# Side-chain changes in a minibinder against a DUF2384 protein

The target is a DUF2384 domain-containing protein from Erythrobacteraceae.

Target sequence: MKFRRSHTEKLAPDSARRQGNITRLALTLLGRETAIDFLNSENASLGARPLDLAIASEDGCASVEAELGRMTCRQPGAR

Starting binder: MVSLEEAFEVLKELMFNRIKRAKNGEEAISLLDQYADVIWDIVEEEIERNGEYSESAERIAEKYIEEIEDAVEYFIEKIEKR

Predicted complex (target, then binder):
Amino acid sequence: MKFRRSHTEKLAPDSARRQGNITRLALTLLGRETAIDFLNSENASLGARPLDLAIASEDGCASVEAELGRMTCRQPGAR
Amino acid sequence: MVSLEEAFEVLKELMFNRIKRAKNGEEAISLLDQYADVIWDIVEEEIERNGEYSESAERIAEKYIEEIEDAVEYFIEKIEKR
Repeated sequence: MKFRRSHTEKLAPDSARRQGNITRLALTLLGRETAIDFLNSENASLGARPLDLAIASEDGCASVEAELGRMTCRQPGAR
Repeated sequence: MVSLEEAFEVLKELMFNRIKRAKNGEEAISLLDQYADVIWDIVEEEIERNGEYSESAERIAEKYIEEIEDAVEYFIEKIEKR
């Protein structure tokens, strides 16, 4: 394995996992083009680009996941 | 249902957009390192899920990382020629 086993350690493993997870989730729920647009575009509800939020923190990633749930559900139930 | 290639293609497009916004070569290199971390994390998950090493997953990962390496190299070359 050239990259992993050739001495490179992950610099930010938690951020890398969040980025991969959120990207695959968005791709699954929205499809390729919409997932790219969503993750890369300023989102008014989130106040930032979703990808940037997911990379920055677990809380940011959770907010993006919640927004994806709202986008793909008919209407989340009221409490 | 999402294939490795579909996931990597999306990650690549996202990373191209981030490289375009990089302030300098240092940031672009950091983005390459981050991209490599993500790609290999996904490959590791795939190997764990299948219970065995996959040469095809490794080759796909190398292809996508090379594309971003090229993009970062081009970006740095552009800013250094100024």

Every structure here is computed, and every binding outcome is inferred from those structures rather than measured.

## The helix 2 face and the N-terminal end

Trial 1 is Q34H, in binder helix 2, where the glutamine hydrogen-bonds to target Q19. Should it be adopted, the target is predicted to be held more tightly. H34 keeps that bond and also rests against target S15 and I55, while binder L11 and Y35 gain contact with Q19. The ring probably adds packing without sacrificing the polar interaction. This design becomes the parent, the best so far and the base for further changes.

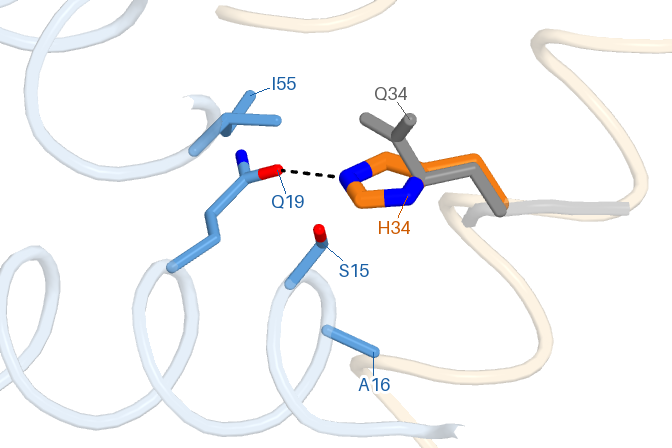
Q34H near target S15, A16, Q19 and I55, with the old side chain gray, the new one orange and target residues blue. In every panel, a dashed line is a polar contact in that particular model; the text goes by what most predictions agree on, which may be fewer bonds.

Trial 2 tries V2P and A7L. Binder V2, in the N-terminal loop, lies against target L27 and T28, and A7, in helix 1, only grazes target R24 and L27. Modelled binding rises. P2 stays on L27, and L7 reaches T23, R24 and L27. Leucine may fill space that alanine leaves open, though the gain belongs to the pair. Both changes enter the parent.

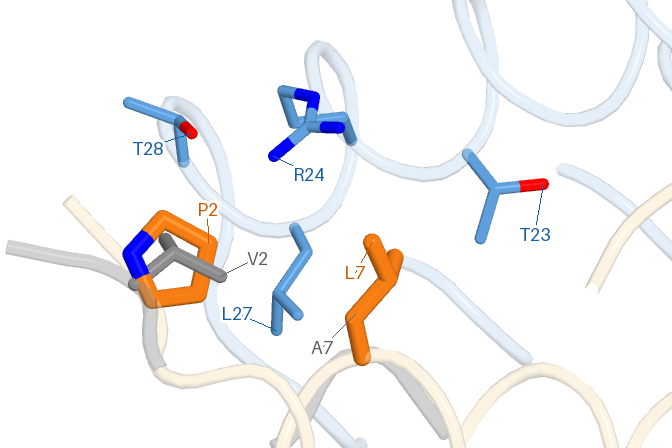
V2P and A7L beside target T23, R24, L27 and T28.

## The edges of the interface

Trial 3 combines R21L and Y53E. Binder R21, in helix 1, lies against target R49 despite their like charges, while Y53 is in a loop with no lasting target contact. The predicted verdict is destabilizing. L21 scarcely reaches R49, and E53 contacts nothing on the target. Lost packing may outweigh the relief of repulsion, but Y53E could also contribute. The parent stays.

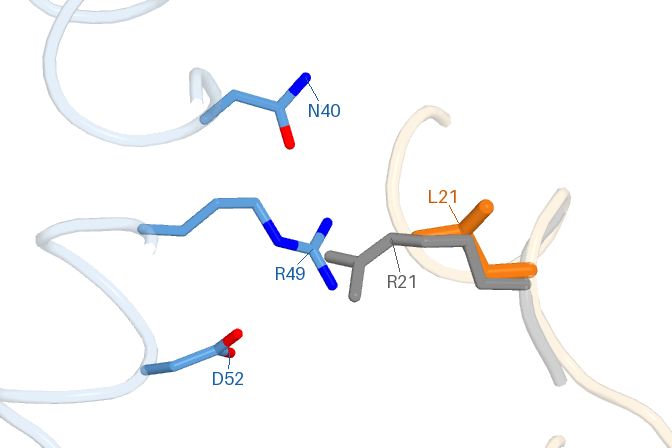
R21L with target N40, R49 and D52.

Trial 4 is S30D, at a helix 2 position that makes no steady contact with the target. With this change, the predicted hold is about the same. D30 finds no partner either, which probably explains the indifference, although a few contacts shift elsewhere. It is not kept.

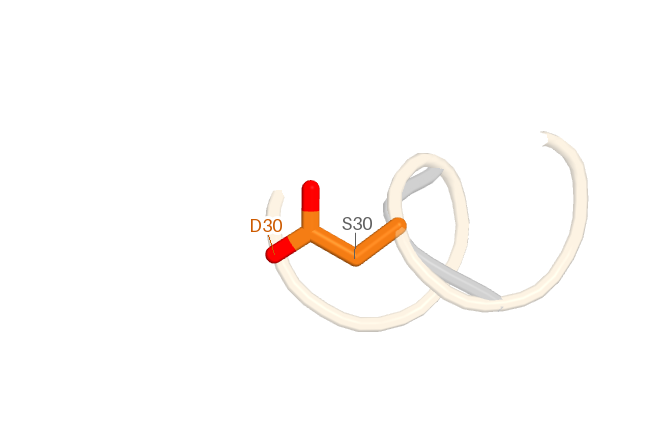
S30D, with the old binder laid onto the new pose and no target residue close enough to draw.

Trial 5 pairs R21Y with E45Y. Binder R21 adjoins target R49, and E45, in helix 2, forms salt bridges with target R17 and R24. Should both be adopted, the target is expected to be held about equally tightly. Y21 loses contact, while Y45 leans on R24. Either the lost interactions matter little or the new packing offsets them. Neither change is kept.

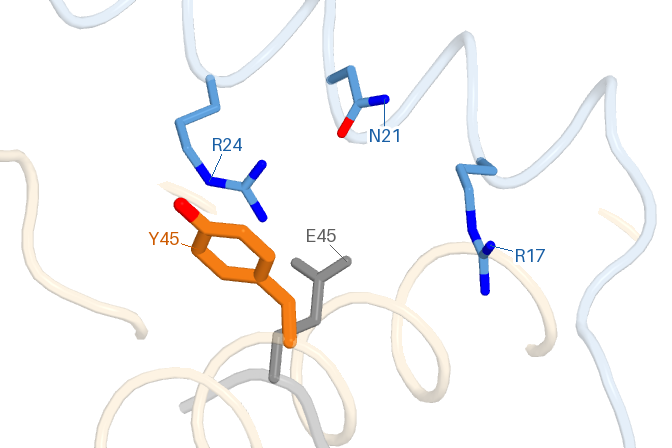
E45Y with target R17, N21 and R24.

## The middle of helices 1 and 2

Trial 6 tries R21E and V38F. Binder R21 faces target R49, and V38, in helix 2, nestles against target A16 and Q19. Binding drops sharply in the model. E21 makes a salt bridge with R49, and F38 extends to target G20, while binder L11 loses Q19. The large ring may crowd a spot where the helices approach closely, though the changes are not separated. Added contacts need not mean a better fit, and the parent stands.

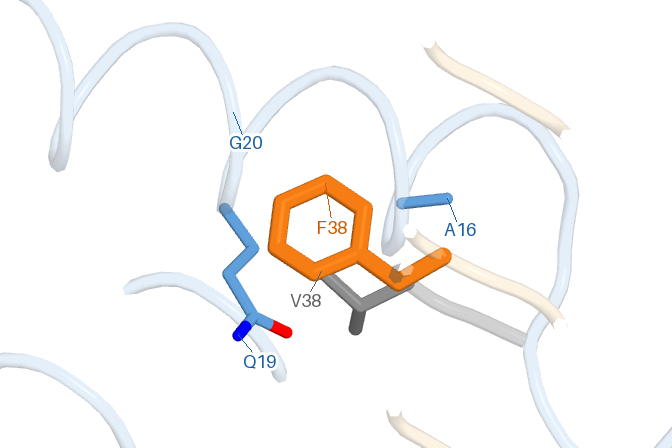
V38F against target A16, Q19 and G20.

Trial 7 brings L14Q and E44D. Binder L14, in helix 1, sits in a hydrophobic patch of target I36, L39 and L51, while E44, in helix 2, just brushes target F3. The pair is predicted to be strongly destabilizing. The binder shifts, with Q14 keeping L51 but leaving I36 and L39 and hydrogen-bonding to target Q19. D44 bonds to target H7. A polar amide in a greasy patch is a plausible cause, but E44D may share the blame. Both are discarded.

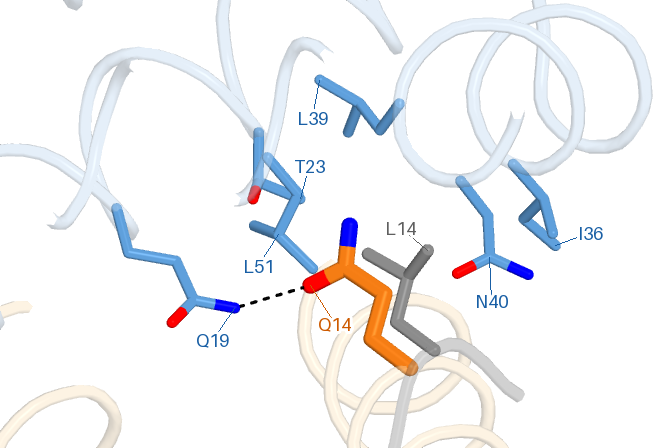
L14Q among target Q19, T23, I36, L39, N40 and L51.

## Around target Q19 and R49

Trial 8 is H34Y, replacing the histidine that touches target S15 and I55 and bonds to Q19. With it, the modelled hold loosens. Y34 still bonds to Q19 and adds a bond to the S15 backbone, but it lies along S15, A16 and Q19 and gives up I55. Binder E9 and E13 also lose salt bridges with target R32. The longer ring seems to fit less well, so the parent keeps H34.

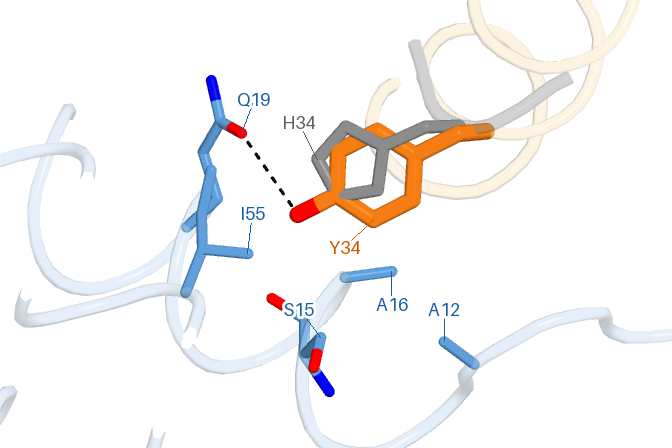
H34Y with target A12, S15, A16, Q19 and I55.

Trial 9 makes Y35F and W40A, both in helix 2. Binder Y35 touches and hydrogen-bonds to target Q19, and W40 rests on target F3. Should these be adopted, the target is predicted to be held more weakly. F35, lacking the hydroxyl, loses contact, A40 hardly reaches F3, and binder H34 leaves target I55. The W40 contact also disappears in the neutral trial 5, which points toward the hydroxyl without proving it. The parent is unchanged.

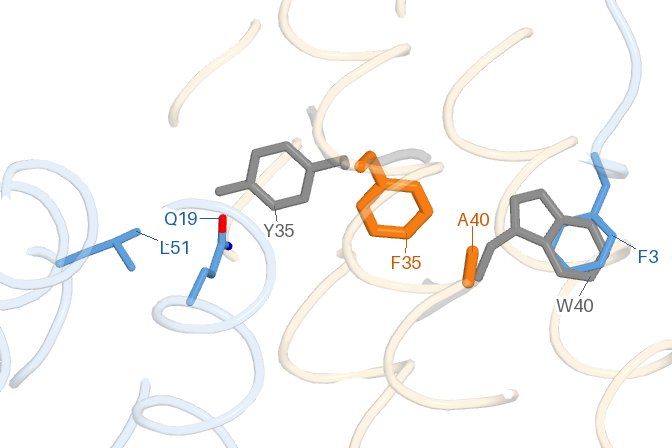
W40A and Y35F with target F3, Q19 and L51.

Trial 10 tries R21G alone, removing the side chain next to target R49. Computed binding drops. G21 has no target contact, and binder R18 now sits near R49 and pairs with target D52. Removing R21 therefore brings no benefit in itself. Glycine's poor helix propensity may matter as much as lost packing, since tyrosine also loses the contact in trial 5 without a net penalty. R21 stays.

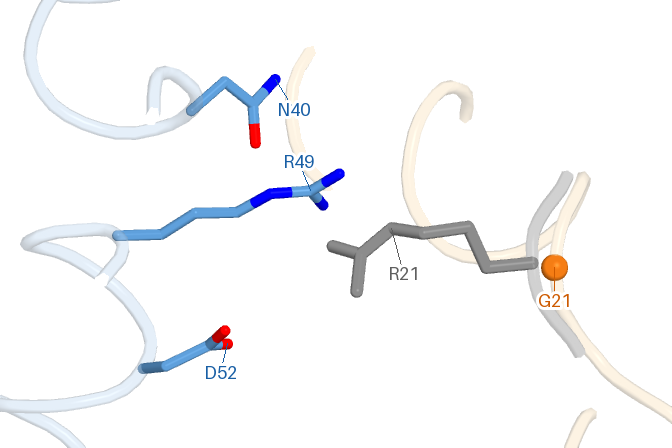
R21G with target N40, R49 and D52.

## Helix 1 along the target's helices

Trial 11 is L7D, where the binder's leucine covers target T23, R24 and L27. The predicted effect is roughly neutral. D7 gives up T23 and L27 but forms a salt bridge with R24. Charge pairing apparently compensates for packing, so this position need not be hydrophobic. The parent retains L7.

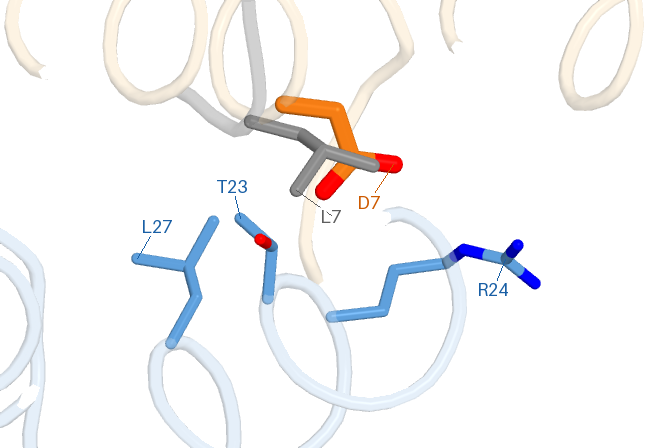
L7D beside target T23, R24 and L27.

Trial 12 combines L7H and L14Y. Binder L7 contacts target T23, R24 and L27, and L14 contacts target I36, L39 and L51. With both changes, the predicted hold loosens greatly. The binder can no longer be placed reliably, so there are no new contacts to interpret. Tyrosine may be too bulky for the L14 patch, but a role for histidine cannot be excluded. Neither goes forward.

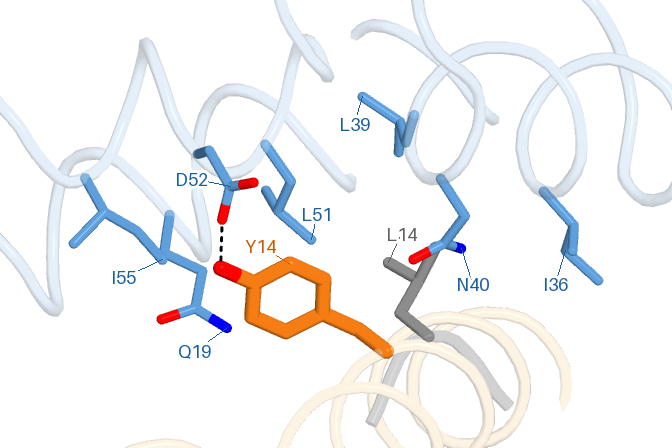
L14Y with target Q19, I36, L39, N40, L51, D52 and I55.

Trial 13 joins L11F with E44D. Binder L11 lies against target Q19 and T23, and E44 only skims target F3. Should the pair be adopted, the target is expected to be held far more weakly. F11 keeps T23 but trades Q19 for target G20, and D44 has no steady contact. The ring may wedge the helices apart. However, E44D appears in both this large loss and that of trial 7, so it remains a suspect. The parent stands.

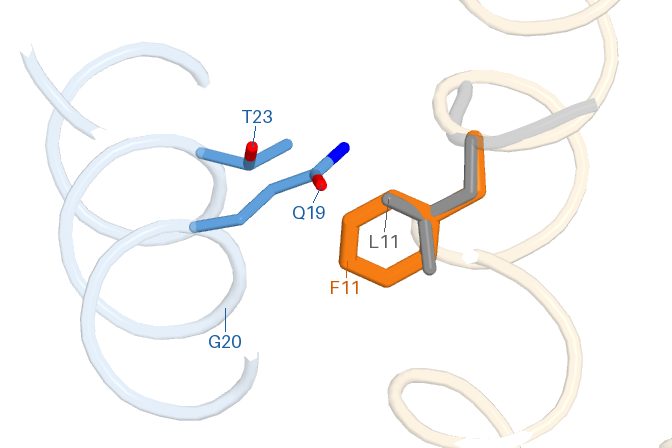
L11F against target Q19, G20 and T23.

## Helix 2 near target R17 and G20

Trial 14 tries D33E and D41Y. Binder D33 makes only glancing contact with target L11, while D41 forms salt bridges with target K10 and R17. Binding rises in the model. E33 has no steady contact, but Y41 spreads across target A12, R17, G20 and N21 and hydrogen-bonds to N21. Broad ring packing seems to outweigh the lost salt bridges, including those of binder E45. Y41 is the likelier contributor, though it is not tested alone. Both changes join the parent.

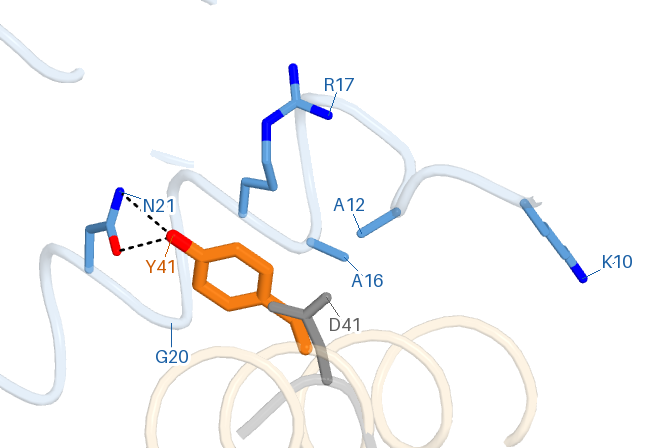
D41Y with target K10, A12, A16, R17, G20 and N21.

Trial 15 is R21D with V38H. Binder R21 is close to target R49, and V38 fits against target A16 and Q19. The computed verdict is strongly destabilizing. D21 finds no partner, and H38 leaves A16 and bonds to the backbone of target G20. The binder shifts, pulling its L14 off target L51 and its H34 off target S15. As in trial 6, crowding at position 38 is plausible, but both trials also put an acid at 21. The parent stays.

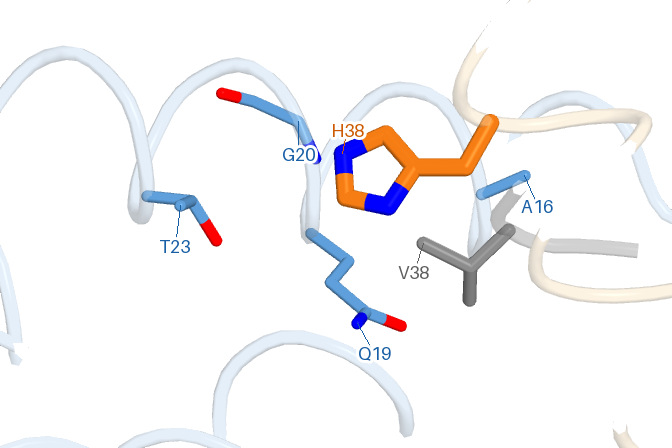
V38H with target A16, Q19, G20 and T23.

## Around target I36

Trial 16 makes E13A and K81A. Binder E13, in helix 1, touches target I36, while K81, in helix 3, has no steady target contact. With these, the modelled hold is essentially unchanged. A13 still touches I36, suggesting that the contact needs only the base of the side chain, and A81 stays out of contact. Neither is kept.

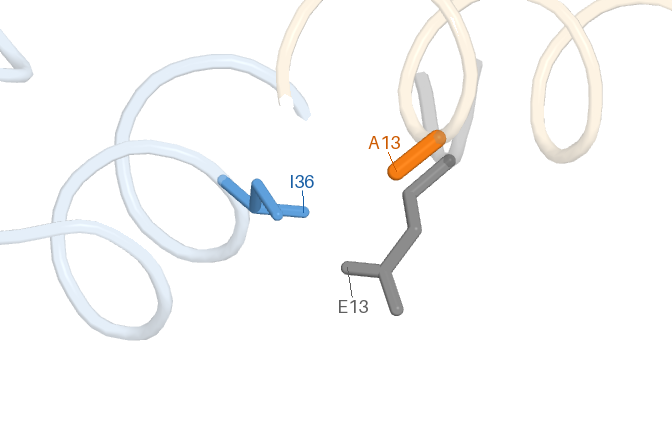
E13A beside target I36.

Trial 17 pairs E13A with N17G. Binder E13 meets target I36, and N17, a turn further along, lightly brushes target I36 and N40. Should both be adopted, the target is predicted to be held about as tightly. A13 preserves its contact and G17 makes none, so the asparagine probably contributes little. The parent is retained.

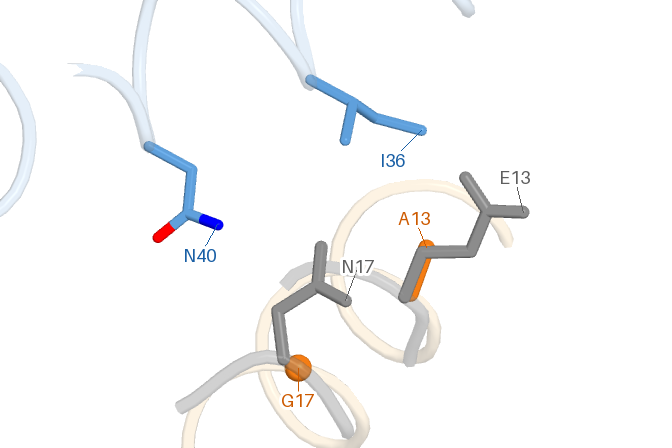
E13A and N17G with target I36 and N40.

Trial 18 tries E13A with E62Q. Binder E13 contacts target I36, and E62, in helix 3, lies against target F3. Modelled binding holds steady. A13 again reaches I36, and Q62 leaves F3 as binder E69 picks it up, suggesting that F3 has interchangeable partners. These changes are not carried forward.

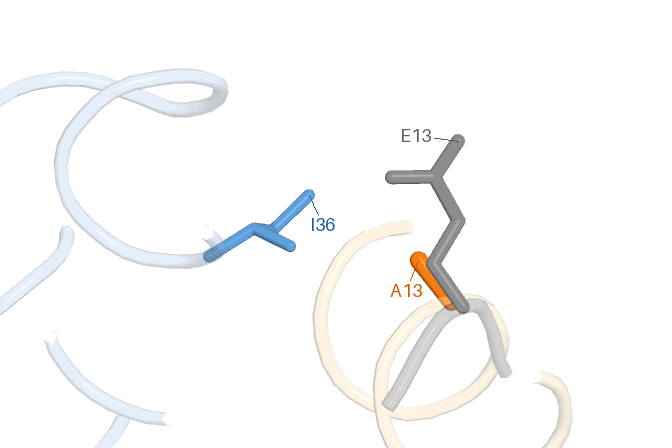
E13A next to target I36.

## The complete interface

The best design overall comes from trial 14 and carries V2P, A7L, D33E, Q34H and D41Y. It is predicted to bind far better than the start, with a confidently modelled interface.

Final binder: MPSLEELFEVLKELMFNRIKRAKNGEEAISLLEHYADVIWYIVEEEIERNGEYSESAERIAEKYIEEIEDAVEYFIEKIEKR

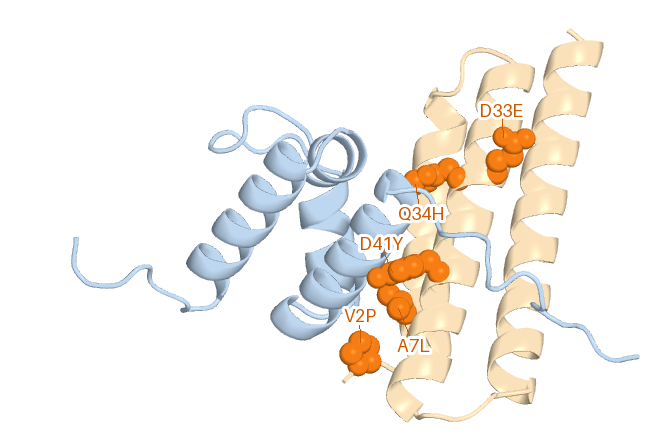
The whole final complex, with the target pale blue, the binder pale orange and side chains that differ from the start as orange spheres.

## What the target wants from a binder

The predictions favor aliphatic side chains along binder helix 1: V10 against target T23, L27, R32 and I36, L11 against Q19 and T23, and L14 in the I36, L39 and L51 patch. At binder position 7, either leucine packing or an aspartate paired with target R24 serves.

On helix 2, they favor histidine at 34, bonding to target Q19 while reaching I55, and tyrosine at 35, also bonding to Q19. A compact valine suits 38, while 41 has room for a tyrosine lying over target R17 and G20 and bonding to N21. Binder positions 13, 17, 30, 62 and 81 tolerate the changes tried.

The predictions argue against tyrosine at binder position 34 and glycine at 21, each tested alone. Paired changes also warn against rings at 11, 14 or 38, glutamine at 14, acids at 21 and aspartate at 44. Across this surface, fitting the available space appears to matter more than adding a salt bridge or hydrogen bond.